# Designing a minibinder against an Elopomorpha interleukin

The target, an interleukin from Elopomorpha: MCAVLDQRTLKLTEVMKELNLLNRGVQHNGLRLNTPTSDVEECCALKALSCFRENLQLLPTANKRHQHKLTKSLKSQMIVNSVNTCSQEEIQKATCPRCDSFPKRDTKEFVRELESLLQKTYSRLVERED

The starting binder, 85 residues long: DEEEEEEEEEEDEIEEELKDLEQDIIWFIRLIIFLIRRIRRLMKGGGSKANRRKIRREWKELRDDIYNLIDLIEKYIALKKKKSQ

In silico complex, binder last:
Amino acid sequence: MCAVLDQRTLKLTEVMKELNLLNRGVQHNGLRLNTPTSDVEECCALKALSCFRENLQLLPTANKRHQHKLTKSLKSQMIVNSVNTCSQEEIQKATCPRCDSFPKRDTKEFVRELESLLQKTYSRLVERED
Amino acid sequence: DEEEEEEEEEEDEIEEELKDLEQDIIWFIRLIIFLIRRIRRLMKGGGSKANRRKIRREWKELRDDIYNLIDLIEKYIALKKKKSQ
């Protein structure tokens, strides 16, 4: 019964696989990207996701196809709704850092933090089922 | 022909957005069907306080996702209208 995953966790699994595939082709050229950290306020998660999407376009990769696909997946309404735990009112009241104020991290750390956000979202959804 | 190229690029962007909306709609329809099936199973499982609380939570989730689906469909219709103009 609780072992059956819904569409939200299925989509997250697909997106995490897309991130892993992209990560295999990342080139390390000294570029640093604004990287939302895991300690971002809960009601700022959507702004963090938006910041990841913006900087994802700058990621040096041999395969632009994977980069484009992942960007579209992170924009999907299923992912956006899964990442968000706050009402619109709570989001409006939150004081969220601007994307350019997040620390700049190398490409390896950037990918790791994005994966952490997705894994946190997945864990929250699975815990809820219990 | 700069004008023609710009119009062609705009239509390509609209068509891509329509495809993205179609995928979102499909994923939400599948989620709604899954939630309905889960609620039906929970309703067969008895009247415990914990089970009733779980049922209420799932109904709230279903309601929210129906609103999400309606919003997506409205966006799709509006964008389709724009394309035909």

The site on the target includes Gln7, Arg8, Lys11, His68, Lys72, Gln77, Met78, Asn81, Arg128 and Glu129 in helices, and Leu5, Asp6 and Ser76 in loops. The binder meets it with two helices. All structures and binding changes here are computed, not measured.

Each design mutates the reference, the best binder so far, which is initially the starting sequence.

## Glutamine in place of Asp24, leucine in place of Arg41

What follows from removing two charges on the first helix?

Predicted affinity falls sharply. Asp24 lies against target Ser76 and Gln77, hydrogen-bonding to the latter's backbone, while Arg41 has no stable partner. That makes position 24 the likelier cause, but the variant cannot be placed reliably.

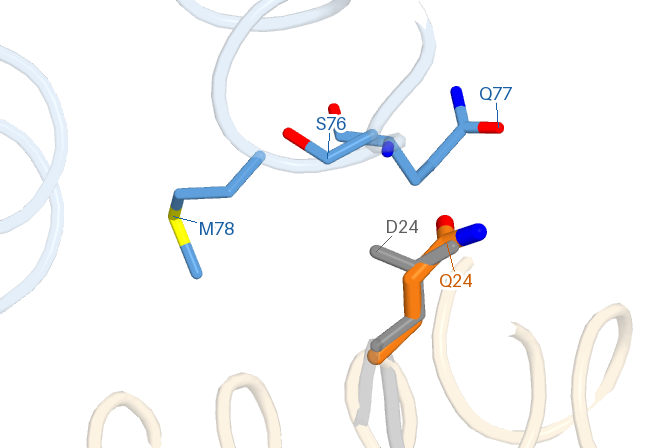
Glutamine (orange) in place of Asp24 (gray), overlaid on the reference pose, with target Ser76, Gln77 and Met78 (blue). These views use one predicted model apiece and draw its polar contacts as dashes; a bond that most other predictions lack is treated as absent in the text.

## Phenylalanine in place of Arg30, arginine in place of Leu31

What if the first helix's charge moves along by one position?

The result is a large fall in predicted affinity. Arg30 rests on target Gln7, and Leu31 nestles among target Asp6, Gln7, Arg8 and Met78. The new pose is uncertain, but arginine at 31 would plausibly crowd this patch and repel target Arg8.

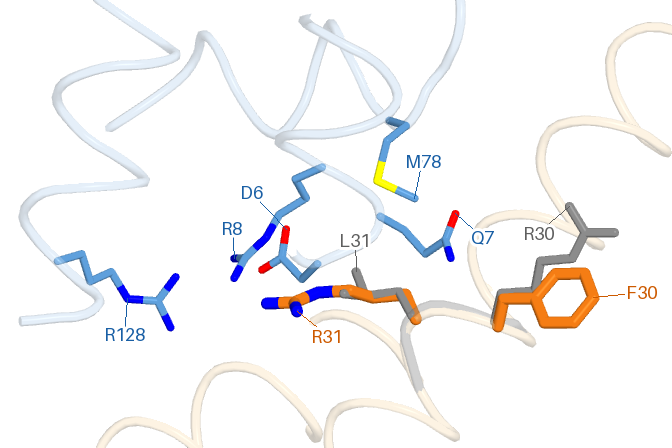
Phenylalanine and arginine in place of Arg30 and Leu31, overlaid on the reference pose near target Asp6, Gln7, Arg8 and Met78.

## Arginine in place of Glu16, tyrosine in place of Arg38

How does the first helix respond to one reversed charge and one removed?

Predicted affinity drops steeply, leaving no dependable pose. Glu16 forms a salt bridge with target Lys72 and a hydrogen bond with His68; Arg38 pairs with target Asp6 and Glu129. Neither replacement can keep those salt bridges, so either could be responsible.

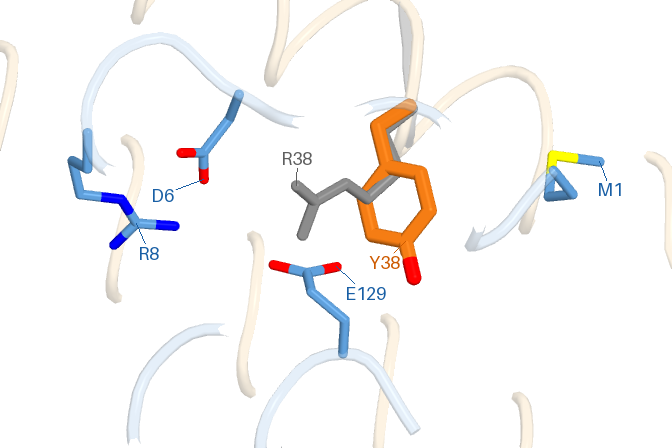
Tyrosine in place of Arg38, overlaid on the reference pose near target Asp6, Arg8 and Glu129.

## Glutamate in place of Asp24, proline in place of Leu31

What do a longer acid and a proline do in the first helix?

They lower predicted affinity greatly, and no clear binding mode emerges. Proline lacks the backbone hydrogen a helix needs and could hardly match leucine's reach toward target Met78. The longer acid beside target Ser76 may also contribute.

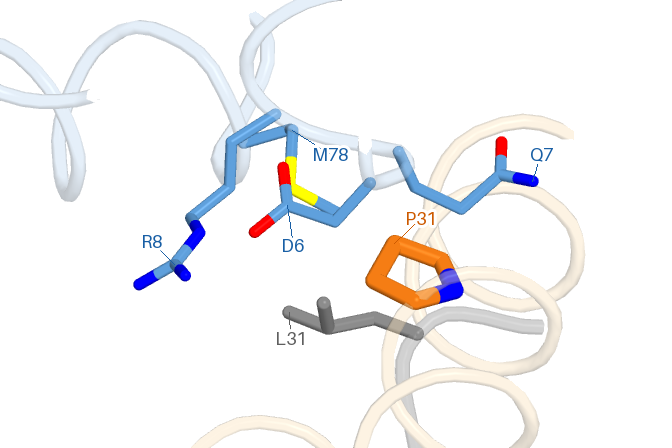
Proline in place of Leu31, overlaid on the reference pose near target Asp6, Gln7, Arg8 and Met78.

## Glycine in place of Glu16, valine in place of Arg30

How do two smaller, neutral residues fare in the first helix?

Predicted affinity falls a long way, and the pose is unresolved. Glycine cannot reproduce Glu16's bonds to target His68 and Lys72, and valine has less reach toward target Gln7. Both also suit helices less well, which may compound the loss.

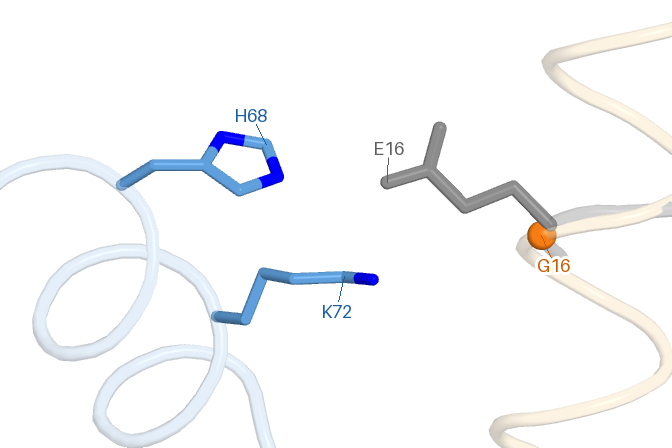
Glycine in place of Glu16, overlaid on the reference pose near target His68 and Lys72.

## Methionine in place of Trp27, asparagine in place of Glu58

What comes of changing one residue on each helix?

Predicted affinity ends up far lower. Trp27 lies across target Gln7 and Lys11, and methionine offers less surface. Asparagine, however, should ease Glu58's repulsion with target Glu129. Without a trustworthy pose, the contacts leave the fall unexplained.

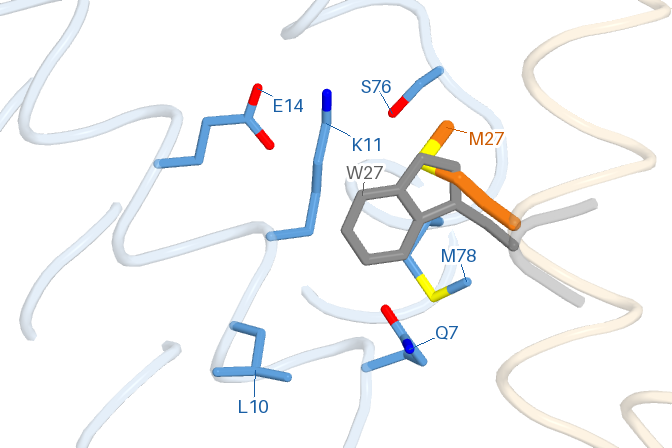
Methionine in place of Trp27, with target Gln7, Lys11 and Met78.

## Glutamine in place of Leu35, aspartate in place of Glu61

What about a polar residue on the first helix and a shorter acid on the second?

Predicted affinity rises, and this design becomes the reference. Neither residue at 35 touches the target consistently. Glu61 pairs with target Arg8 and Arg128, whereas Asp61 keeps only Arg128, and binder Asn68 loses its hydrogen bond to target Asn81. These contacts do not account for the gain.

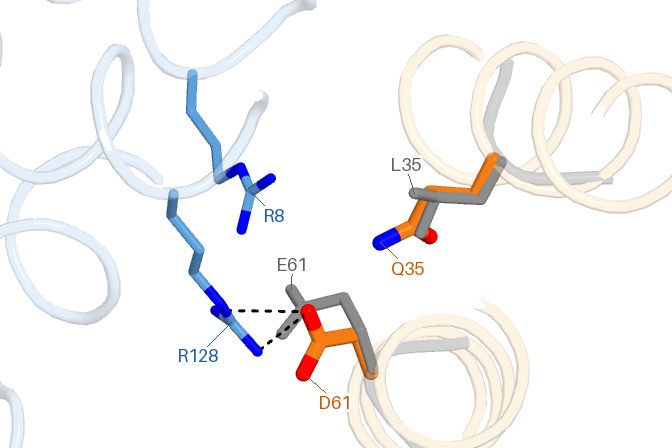
Glutamine and aspartate in place of Leu35 and Glu61, with target Arg8 and Arg128.

## Tyrosine in place of Phe34, glycine in place of Lys54

What happens when the first helix gains a hydroxyl and the second loses a side chain?

Predicted affinity falls markedly. Phe34 covers target Val4, Leu5 and Asp6; tyrosine adds a hydrogen bond to the Val4 backbone but leaves Leu5. Lys54 only grazes target Glu129, though glycine there could loosen the helix. Either mutation may be at fault.

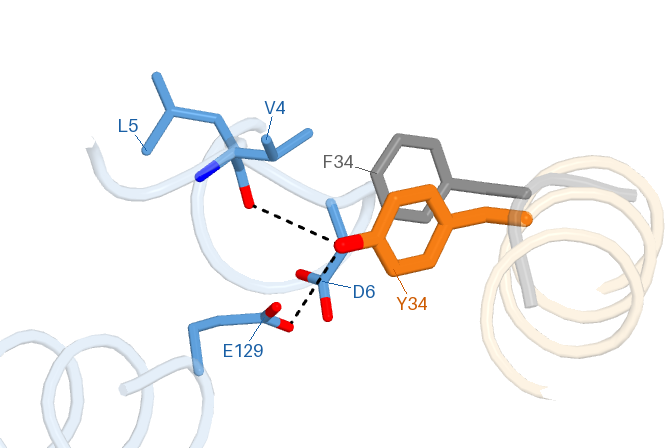
Tyrosine in place of Phe34, with target Val4, Leu5 and Asp6.

## Aspartate in place of Glu17, asparagine in place of Glu58

What is the effect of shortening two glutamates, one on each helix, and neutralizing the second?

Predicted affinity goes up, so both mutations carry forward. Neither new residue holds a target contact, but the repulsion between Glu58 and target Glu129 disappears, and binder Asp65 gains a salt bridge to target Arg8. Charge relief is a plausible reason, although Asn58 accompanied a large fall when paired with Met27.

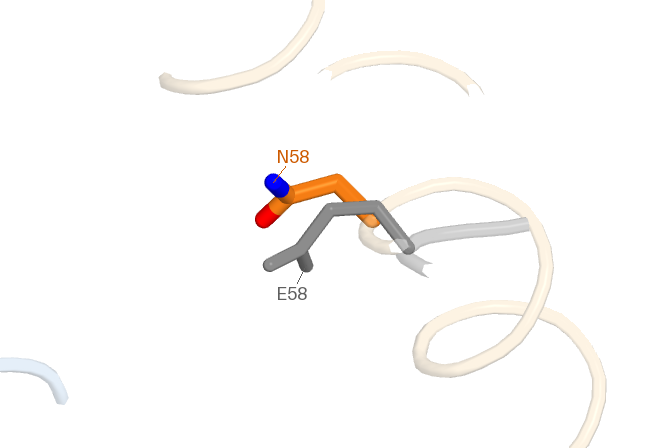
Asparagine in place of Glu58, with no target residue near enough to show.

## Methionine in place of Arg57, phenylalanine in place of Leu72

How does a more hydrophobic second helix perform?

Predicted affinity is much reduced, with no convincing pose. Despite their shared charge, Arg57 leans on target Arg128 and hydrogen-bonds to its backbone, which methionine's side chain is unlikely to do. Phenylalanine may also be too bulky where Leu72 meets target Gln77.

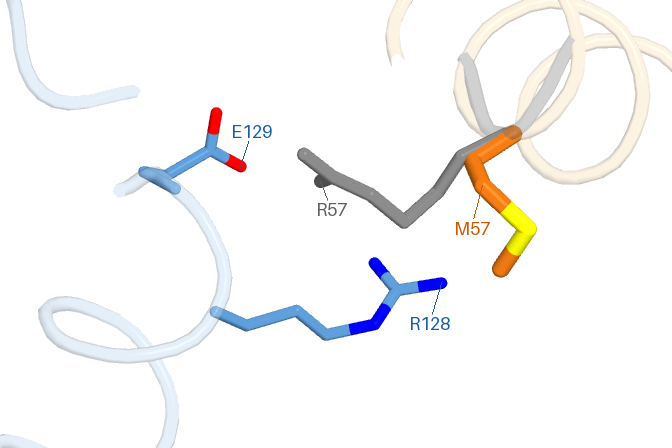
Methionine in place of Arg57, overlaid on the reference pose near target Arg128 and Glu129.

## Alanine in place of Glu16, glutamate in place of Asp24

What if the first helix loses one acid and lengthens another?

A large drop in predicted affinity follows. Ala16 gives up Glu16's contact with target Lys72, and binder Phe34 slips off target Leu5. Glu24 keeps aspartate's contacts and adds a hydrogen bond to the target's Met78 backbone. Position 16 looks the likelier cause, though the longer acid could also shift the helix.

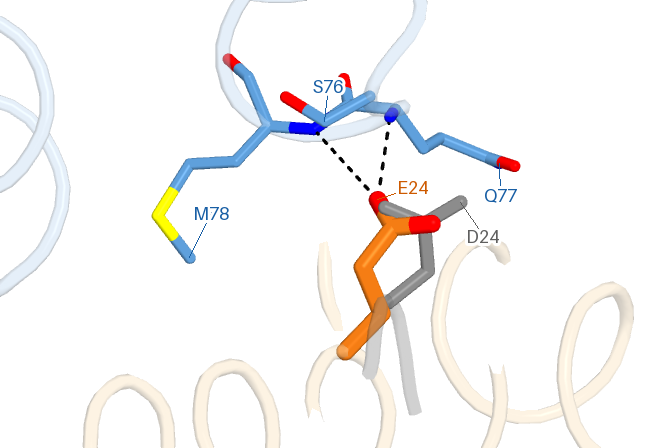
Glutamate in place of Asp24, with target Ser76, Gln77 and Met78.

## Glutamine in place of Phe34, tyrosine in place of Asp65

What results when the first helix loses an aromatic ring and the second gains one?

Predicted affinity rises, making this the reference. Gln34 leaves target Val4 and Leu5, stays against Asp6, and hydrogen-bonds to both backbone and side chain of Gln7. Tyr65 replaces the salt bridge to target Arg8 with packing and a hydrogen bond, while binder Asp17 now pairs with target Lys72. An amide seems suited to the polar edge at target Gln7, but the credit cannot be divided.

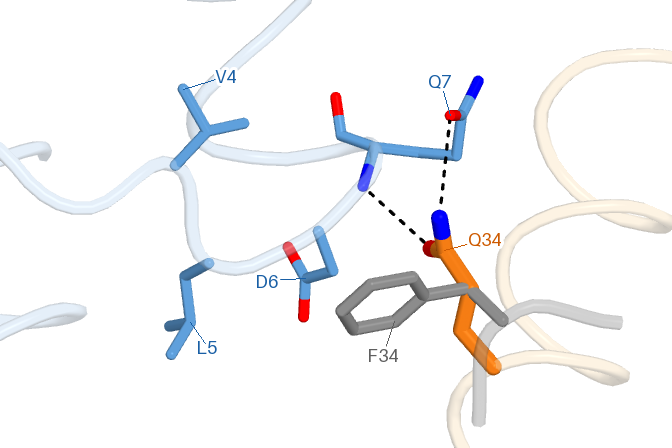
Glutamine in place of Phe34, with target Val4, Leu5, Asp6 and Gln7.

## Methionine in place of Trp27, arginine in place of Ala50

Where does a slimmer residue at 27 lead alongside an added positive charge?

Predicted affinity falls substantially. Trp27 now spans target Gln7, Leu10, Lys11 and Glu14; methionine keeps only Lys11 and adds Met78. Arg50 merely brushes target Asp130. Binder Gln34 also loses its bond to the target's Gln7 backbone, so a weakened hold there may matter.

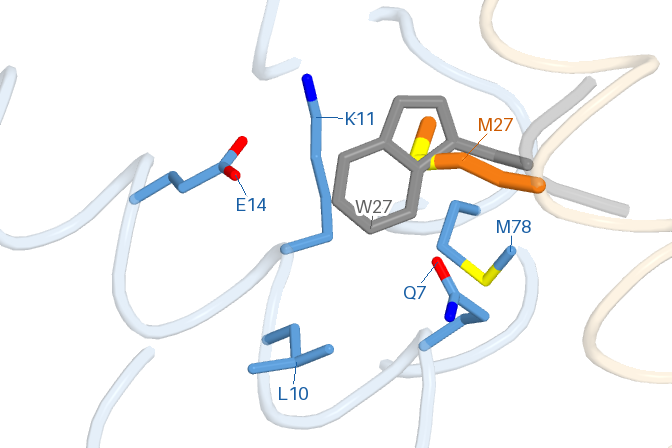
Methionine in place of Trp27, with target Gln7, Leu10, Lys11, Glu14 and Met78.

## Methionine in place of Trp27, alanine in place of Tyr65

What happens when each helix gives up an aromatic ring?

Predicted affinity rises, and the reference takes on both mutations. Met27 touches target Lys11 and Met78, this time keeping Gln7. Ala65 abandons target Arg8, and binder Asp17 loses its salt bridge, but binder Asp24 and Arg38 gain hydrogen bonds to target Ser76 and the Leu5 backbone, respectively. The binder may be settling differently; methionine's value appears to depend on the accompanying mutations.

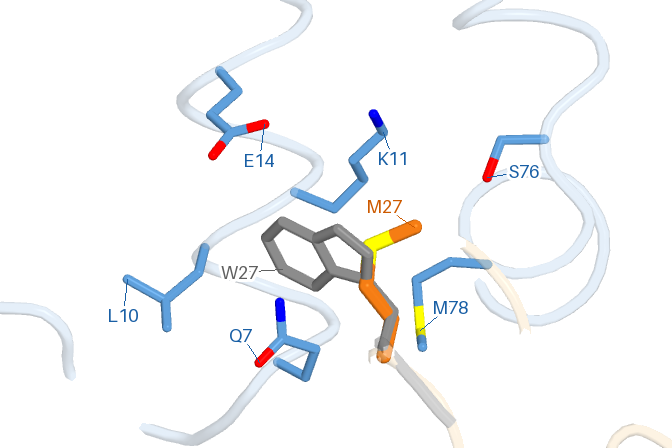
Methionine in place of Trp27, with target Gln7, Lys11, Ser76 and Met78.

## Arginine in place of Asp24, glutamate in place of Phe28

How does the first helix handle a new pair of opposite charges?

Predicted affinity plunges, and the pose becomes unreliable. Asp24 hydrogen-bonds to target Ser76, while Phe28 sits against target Gln77, Met78 and Asn81. Arginine probably fits the former spot poorly, and glutamate would put a charge where a nonpolar ring meets methionine.

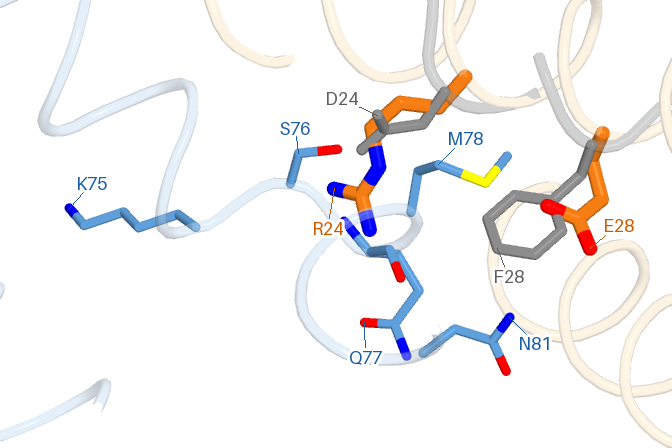
Arginine and glutamate in place of Asp24 and Phe28, overlaid on the reference pose near target Ser76, Gln77, Met78 and Asn81.

## Aspartate in place of Glu13, lysine in place of Arg30

What do two charge-preserving mutations on the first helix do?

Predicted affinity holds about level, and the reference stays. Position 13 remains clear of the target, and lysine rests on target Gln7 as arginine does, suggesting that either long, basic side chain serves. Binder Arg57 loses its packing against target Arg128 at no evident cost.

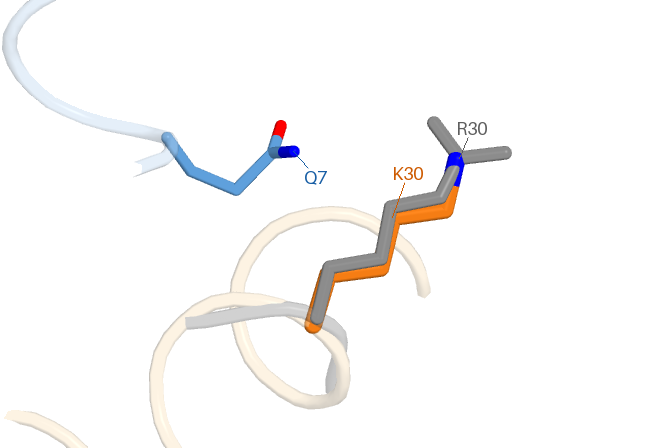
Lysine in place of Arg30, with target Gln7.

## Arginine in place of Gln34, alanine in place of Arg38

What if an arginine moves one turn back along the first helix?

Predicted affinity falls. Arg34 touches target Asp6 but lacks glutamine's bond to the Gln7 backbone. Ala38 loses the salt bridge to target Asp6 and the contacts with Leu5 and Glu129. The relocated charge apparently cannot replace these interactions.

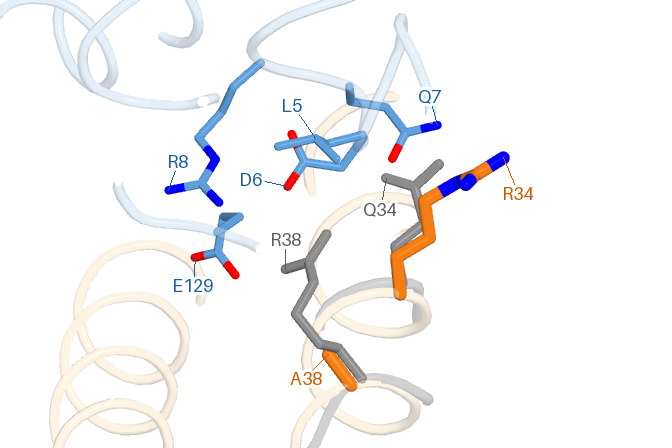
Arginine and alanine in place of Gln34 and Arg38, with target Leu5, Asp6, Gln7, Arg8 and Glu129.

## The best design

The design that introduces Met27 with Ala65 is best overall, with a confidently modelled interface and predicted affinity far above the start. It also carries Asp17, Gln34, Gln35, Asn58 and Asp61.

Its sequence: DEEEEEEEEEEDEIEEDLKDLEQDIIMFIRLIIQQIRRIRRLMKGGGSKANRRKIRRNWKDLRDAIYNLIDLIEKYIALKKKKSQ

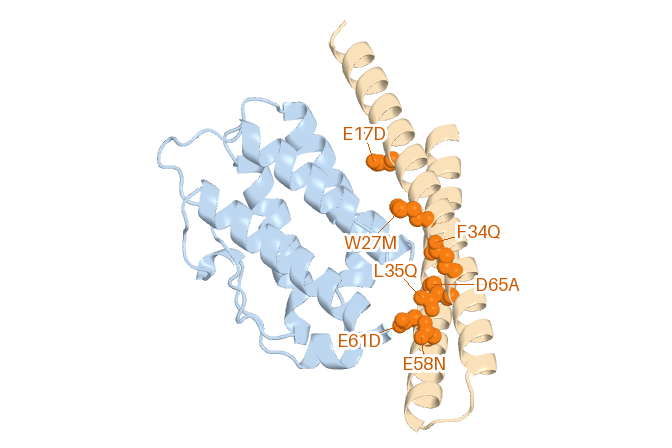
The final complex, with the target pale blue, the binder pale orange and side chains changed from the start as orange spheres.

## What this target wants

Because mutations come in pairs, individual preferences are inferences. On the binder's first helix, the predictions favor acids at 16 and 20 facing target Lys72, and a short acid at 24 beside target Ser76. They favor nonpolar Phe28 and Leu31 around target Met78, joined by Met27 in the right context. Arginine or lysine at 30 and glutamine at 34 suit target Gln7, while Arg38 complements target Asp6.

On the second helix, the best model has Asp61 pairing with both target Arg8 and Arg128, Arg57 bonding to the Arg128 backbone, and neutral Asn58 now hydrogen-bonding to target Glu129. Binder Asn68 and Leu72 meet target Gln77, and alanine suffices at 65.

The predictions argue against removing the charge at 16 or 38, lengthening Asp24, placing charges at 28 or 31, and putting proline or glycine into the binding helices.